Side-chain swaps in a minibinder against a MarR family regulator

A phenylalanine projecting from a helix near the target's N-terminus was the landmark of this site, with side chains from the binder's second and fourth helices gathered around its ring. The target was a MarR family DNA-binding transcriptional regulator from Eubacteriales, and the binder was a 70-residue minibinder. All the structures and effects that follow were predicted by computation, and none was checked in the laboratory.

Target sequence: MLELGRGYFDKFIKLEKLYRKYFQEALVSYGLTPNEMIVLLFLYNNAPALDTSRDIVRCKGISKGLVARSVESLTSRGYLTTRRDERDHRVIHLKLSDPEIVGDLQKTQEQLAARLEEGIPEEYKKVTNETLRLMIENVERMLKGEQLS

Starting binder: SFTAEDQEKLRELMRYLFKQSGQDEAFEKMMEYILGDDSDIDEEELAKLFENVPPKYMILFIYYYIYLFQ

Structure prediction before any mutation:
Amino acid sequence: MLELGRGYFDKFIKLEKLYRKYFQEALVSYGLTPNEMIVLLFLYNNAPALDTSRDIVRCKGISKGLVARSVESLTSRGYLTTRRDERDHRVIHLKLSDPEIVGDLQKTQEQLAARLEEGIPEEYKKVTNETLRLMIENVERMLKGEQLS
Amino acid sequence: SFTAEDQEKLRELMRYLFKQSGQDEAFEKMMEYILGDDSDIDEEELAKLFENVPPKYMILFIYYYIYLFQ
Repeated sequence: MLELGRGYFDKFIKLEKLYRKYFQEALVSYGLTPNEMIVLLFLYNNAPALDTSRDIVRCKGISKGLVARSVESLTSRGYLTTRRDERDHRVIHLKLSDPEIVGDLQKTQEQLAARLEEGIPEEYKKVTNETLRLMIENVERMLKGEQLS
Repeated sequence: SFTAEDQEKLRELMRYLFKQSGQDEAFEKMMEYILGDDSDIDEEELAKLFENVPPKYMILFIYYYIYLFQ
């Protein structure tokens, strides 16, 4: 177990470093921190259905303070605009506001996906995603007090 | 497709599994490492925390990390 766990840890660290470098190099002209990039990608993929700082904290797990700092920086540089919610003025909605960065986010994400998924049959990706969802459903039942036999 | 809400649920699955195995420090330190902008977490310290983590838990981290950018 010890050796197997360490082997996958090393693979994960390598993946993390390569991913970080890939995005940093592809978007270098924008001078983004890792969390700023995640905020932009979140809005690109999920807005307007999910477009608040609370949504980002909840879905991506980035701390409230780091999200706030990233949003402030991105807004000051013209990459985001904000709007107060009509029903709850404490809620701030975020919107990507620079067409050039939107295009670069799309291109970067598509290129990385193509490289990562090269040679992987679509059926394998479907099975993997469905397996993860089924595991999530099982845990949700356990957390709600249901017992799994 | 794997949604942003699925991302949240996967993170909660991982938190649950790590906690049940007594590995909650390893989980929280890794989350700080991957999600922190200015994290000063030492990779060797992190590696020691993961020495006894089952491989299947690391596979979940791999999927979580990939989906973080989607």

Each mutant carried one swap in the binder and was compared with the parent sequence, meaning the best design up to that point.

1. The first swap was Met58 to Arg, in helix 4, where the methionine lay against target Tyr8, Phe9 and that landmark residue, Phe12. Predicted affinity decreased sharply. The mutant could not be placed reliably on the target, so there were no new contacts to read. Burying a charge among aromatic rings was probably too costly.

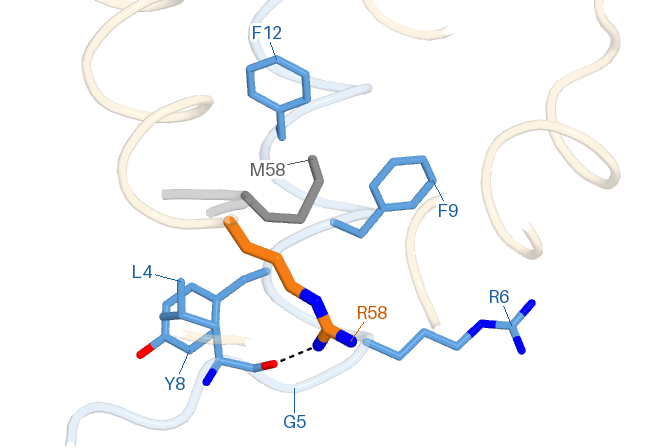
Met58 to Arg, with the old side chain in gray, the new one in orange, and target residues including Tyr8, Phe9 and Phe12 in blue. The close-ups each come from a single predicted structure, whose polar contacts are dashed; some don't hold up in repeat predictions, and the text doesn't count them.

2. In helix 1, Arg11 to Tyr replaced a side chain that rested on target Gly61 and hydrogen-bonded to the backbone of target Arg58 and Cys59. Predicted affinity stayed about level, and the parent sequence was kept. Tyrosine lost those bonds but still covered Gly61, suggesting that a bulky ring could stand in for arginine.

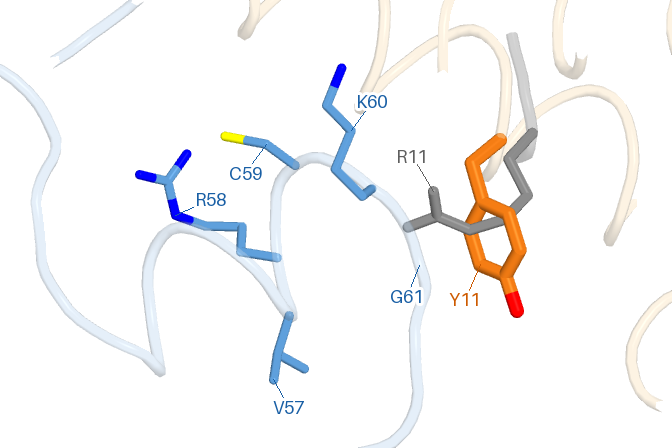
Arg11 to Tyr, beside target residues Val57 through Gly61.

3. Phe50 to Met exchanged a helix 3 ring that leaned on target Phe9. Predicted affinity increased, and this mutant became the parent sequence. Methionine kept the Phe9 contact, while binder Glu44 gained a salt bridge to target Arg6 and binder Ile66 left target Leu116. The flexible side chain may have let helix 3 settle more comfortably.

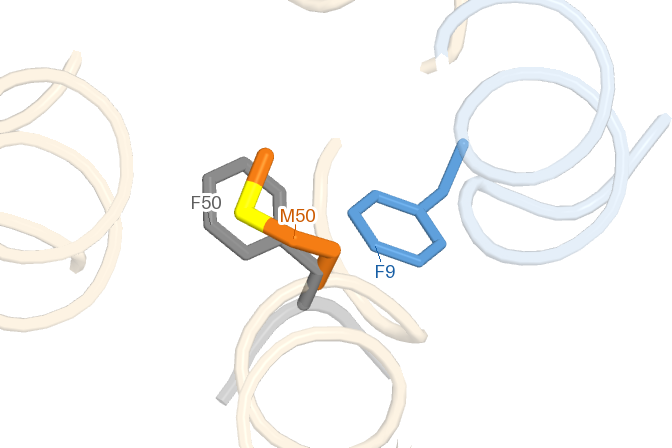
Phe50 to Met, with target Phe9.

4. Next came Tyr63 to Leu, at a helix 4 position that touched target Thr128 and Leu132. The result was a large decrease in predicted affinity. Leucine found no lasting contact with the target, so although hydrophobic, it was probably too short to reach the surface the ring had covered.

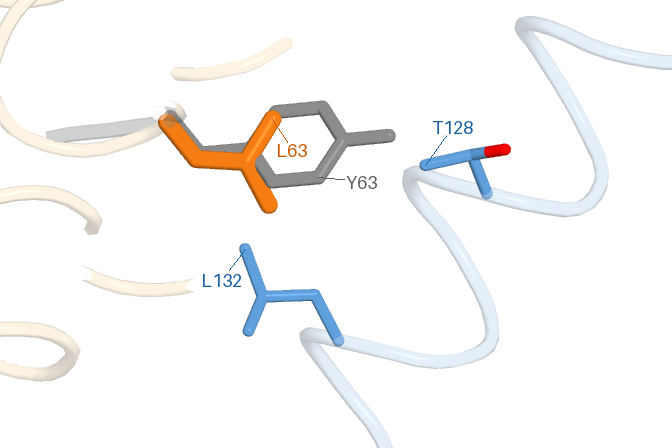
Tyr63 to Leu, with target Thr128 and Leu132.

5. Phe61 to Tyr added a hydroxyl to a helix 4 ring that sat against target Phe12. Predicted affinity decreased. The ring still met Phe12, but contacts shifted elsewhere, with binder Leu35 leaving target Ile62. The hydroxyl may have been hard to accommodate in nonpolar surroundings, though the local contacts did not reveal a cause.

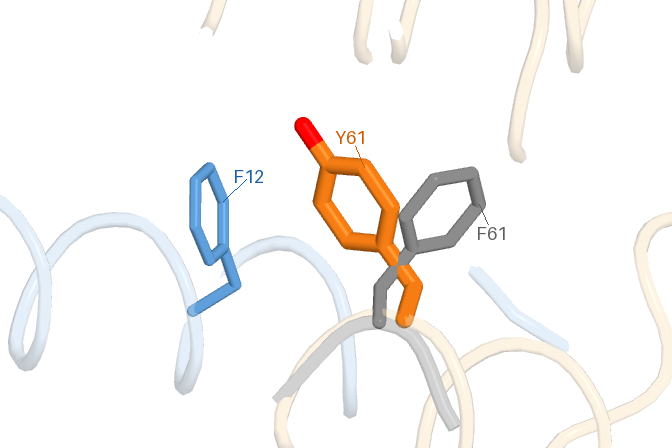
Phe61 to Tyr, with target Phe12.

6. Glu44 to Gln neutralized the helix 3 residue that formed a salt bridge with target Arg6. There was no appreciable change in predicted affinity, and the swap was not kept. Glutamine only grazed Arg6, implying that the bridge contributed little and was unlikely to explain the benefit of Met50.

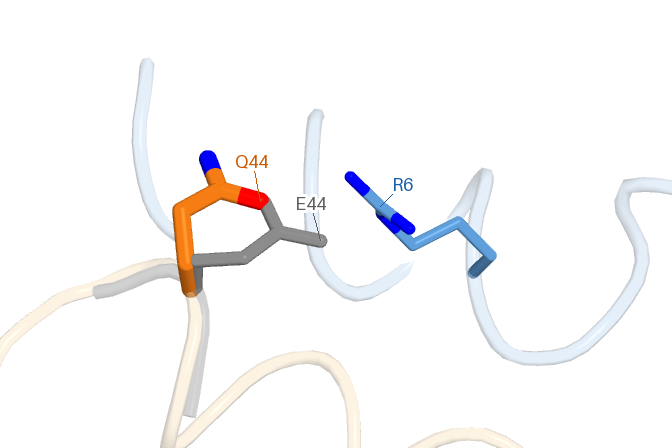
Glu44 to Gln, with target Arg6.

7. Arg11 to Ser put a small side chain where arginine had reached target Gly61 and the backbone of Arg58 and Cys59. This time predicted affinity decreased. Serine hardly reached that stretch, and binder Leu35 also lost its hold on target Asn35 and Gly61. Since tyrosine had been tolerated, bulk against Gly61 seemed to matter more than charge.

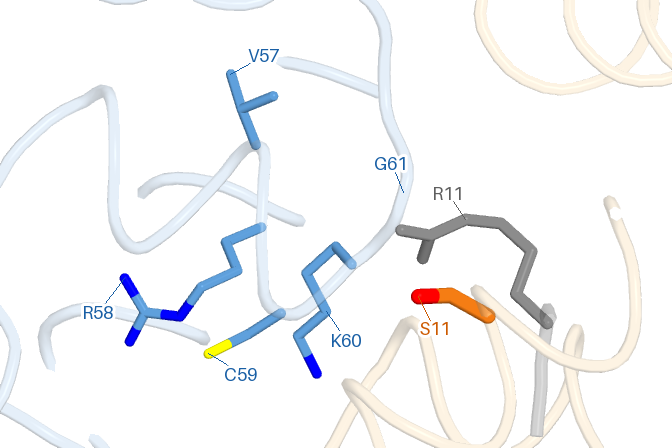
Arg11 to Ser, beside target residues Val57 through Gly61.

8. At the end of helix 4, Phe69 to Leu replaced a ring nestled among target Tyr19, Met37 and Ile38. A decrease in predicted affinity followed. Leucine kept those neighbors and added target Phe23 and a backbone hydrogen bond to Gln109, while binder Ile62 lost target Leu15. The contacts offered no clear explanation, but a broad ring may have filled the space better.

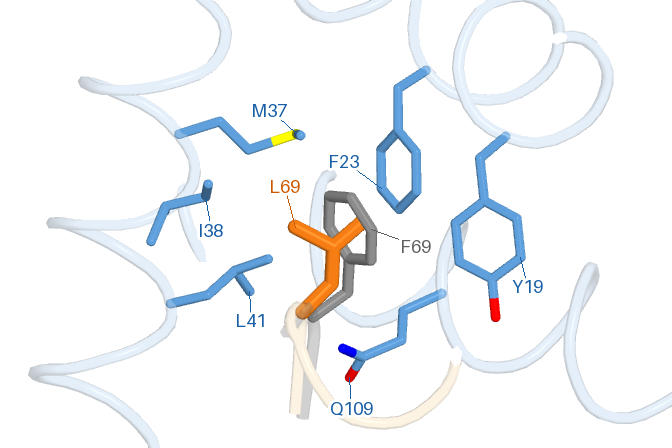
Phe69 to Leu, among target Tyr19, Phe23, Met37, Ile38, Leu41 and Gln109.

9. Glu44 to Arg reversed the charge of the residue paired with target Arg6. Predicted affinity was essentially unchanged, so glutamate stayed. The new arginine made no stable target contact and may simply have turned toward solvent. As with glutamine, the salt bridge looked dispensable.

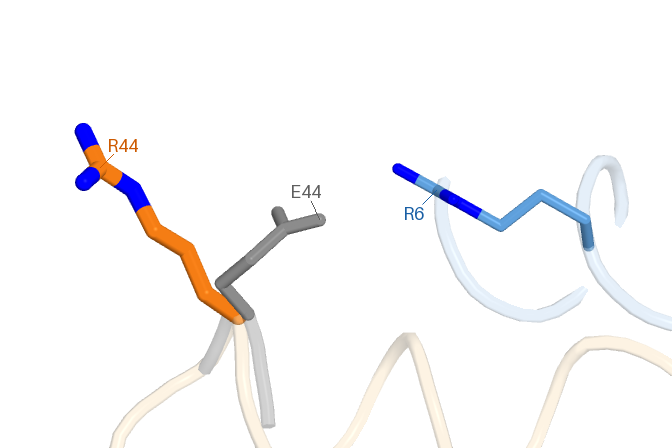
Glu44 to Arg, with target Arg6.

10. Glu51 to Asn altered a helix 3 residue whose backbone hydrogen-bonded to the backbone of target Gly5. The swap left predicted affinity about where it was and was set aside. Asparagine only brushed the target's N-terminal residues, while binder Met58 picked up a contact with Gly5. The original bond was apparently minor or easily offset.

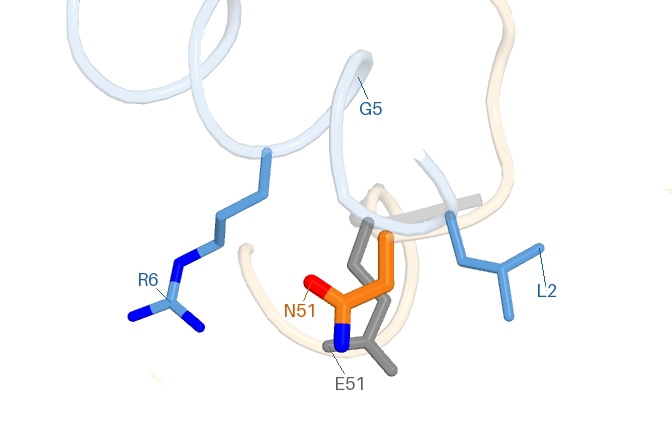
Glu51 to Asn, near target Leu2, Gly5 and Arg6.

11. Gln70 to Ser shortened the binder's C-terminal residue, whose backbone hydrogen-bonded to target Lys60. Predicted affinity held steady, and the parent sequence stood. Serine made the same bond, as might be expected of an interaction that did not use the binder's side chain.

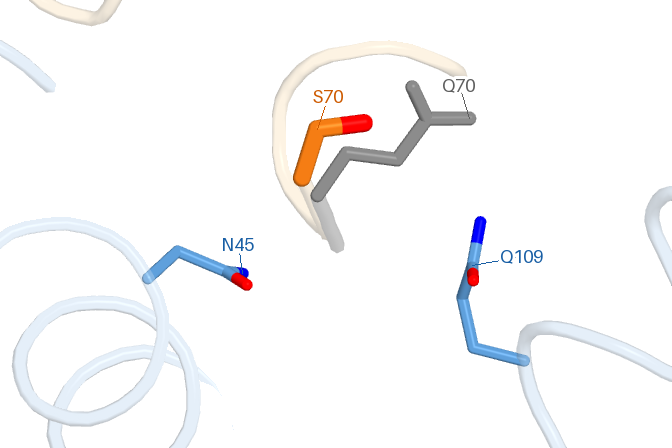
Gln70 to Ser, with target Asn45 and Gln109.

12. In helix 3, Glu43 to Val replaced an acidic side chain lying against target Ile13. Little changed in predicted affinity, and glutamate was retained. Valine touched both Ile13 and Phe9 of the target, so extra hydrophobic contact here apparently brought no net benefit.

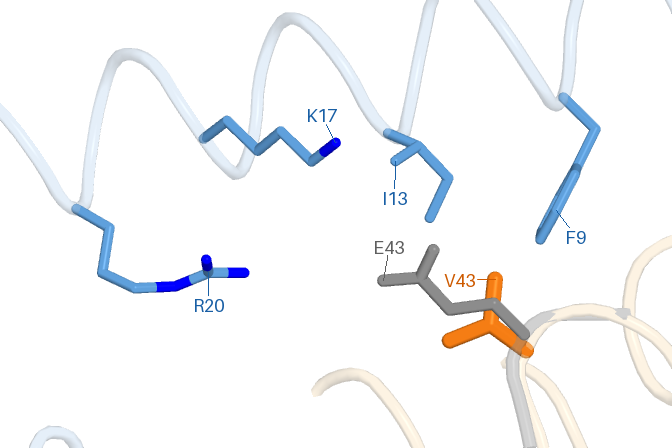
Glu43 to Val, with target Phe9, Ile13, Lys17 and Arg20.

13. Asp37 to Ser changed the loop after helix 2, where aspartate hydrogen-bonded to target Thr33 and Asn35, including the latter's backbone. Predicted affinity decreased. Serine made none of these bonds and merely skimmed target Leu66. It probably lacked the reach and negative charge that suit aspartate to the start of a target helix.

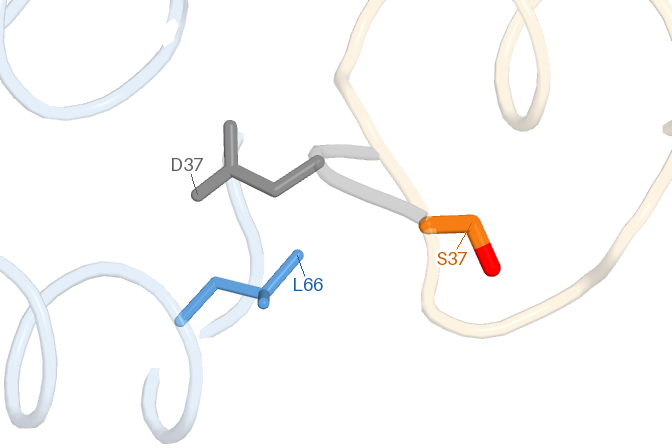
Asp37 to Ser, near target Leu66, with the old binder laid onto the new pose.

14. In the same loop, Gly36 to Asn added a side chain where glycine had made only glancing contact with target Asn35 and Leu66. An increase in predicted affinity made this the parent sequence, with Met50 still in place. Asparagine settled against Leu66, binder Asp38 gained a salt bridge to target Arg69, and binder Asp37 met target Pro34 while rearranging its bonds to Asn35. The gain plausibly came from both the direct contact and a reseated loop.

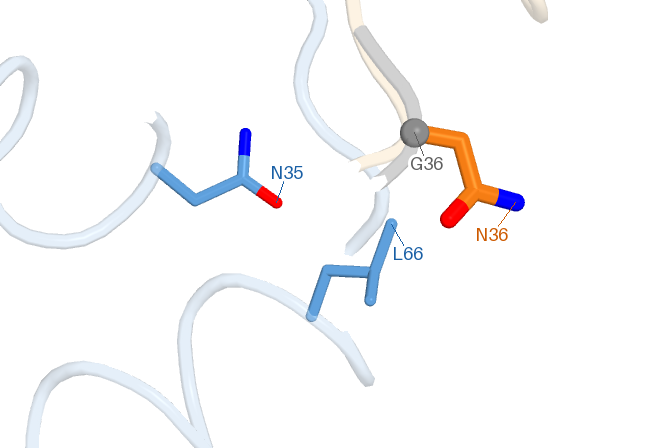
Gly36 to Asn, with target Asn35 and Leu66.

15. Phe69 to Leu was then made in this parent sequence, where the ring contacted target Tyr19, Met37, Ile38 and Leu41. Once more, predicted affinity decreased. Leucine traded Leu41 for target Phe23 and bonded through its backbone to Gln109, while binder Tyr64 and Tyr67 lost hydrogen bonds to target Lys60. The same outcome in both backgrounds suggested that the ring helped to seat helix 4.

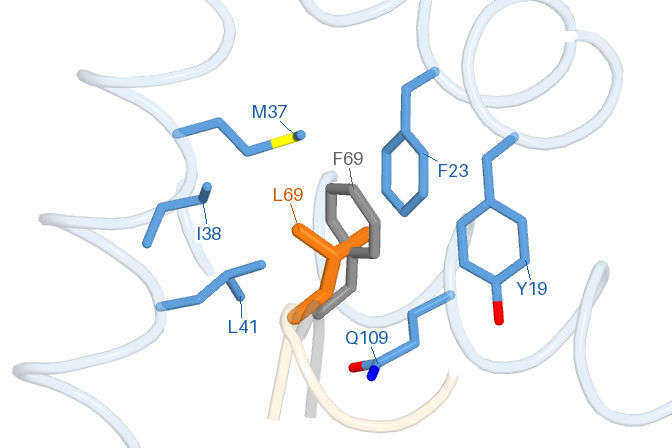
Phe69 to Leu, with target Tyr19, Phe23, Met37, Ile38, Leu41 and Gln109.

16. Tyr64 to Met replaced a helix 4 side chain that hydrogen-bonded to the backbone of target Lys60. Predicted affinity decreased for this mutant. Methionine had no persistent target contact, and losing the hydroxyl's bond was a likely cause, although the ring itself may also have mattered.

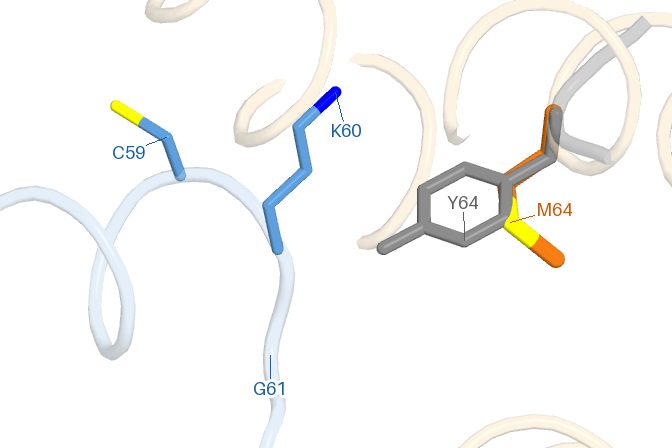
Tyr64 to Met, beside target Cys59, Lys60 and Gly61.

The best design overall carried Phe50 to Met and Gly36 to Asn. Its predicted affinity was higher than that of the starting binder, and its interface was modelled with confidence.

Final binder: SFTAEDQEKLRELMRYLFKQSGQDEAFEKMMEYILNDDSDIDEEELAKLMENVPPKYMILFIYYYIYLFQ

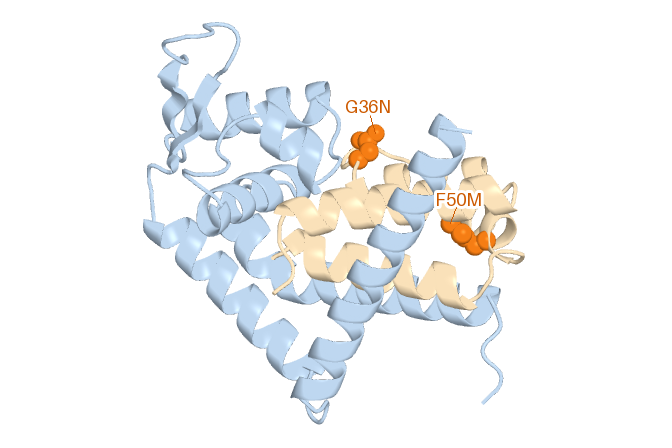
The whole final complex, with the target in pale blue, the binder in pale orange, and the side chains of Asn36 and Met50 as orange spheres.

Taken together, the predictions favored a binder that met the target's Tyr8, Phe9 and Phe12 with nonpolar side chains: methionine at binder positions 50 and 58, and phenylalanine at 61. Further along helix 4 they favored aromatic residues, with Tyr63 reaching target Thr128 and Leu132, Tyr64 bonding to the backbone of target Lys60, and Phe69 lying among target Tyr19, Met37 and Ile38. In the loop they preferred Asn36 against target Leu66 and Asp37 beside target Thr33 and Asn35. Binder position 11 called for a large side chain over target Gly61, either arginine or tyrosine.

Binder positions 43, 44, 51 and 70 tolerated the swaps tried. For predicted affinity, the changes most to be avoided were a positive charge at 58 and a shorter aliphatic side chain at 63, followed by a hydroxyl at 61, serine at 11 or 37, and removal of the ring at 64 or 69.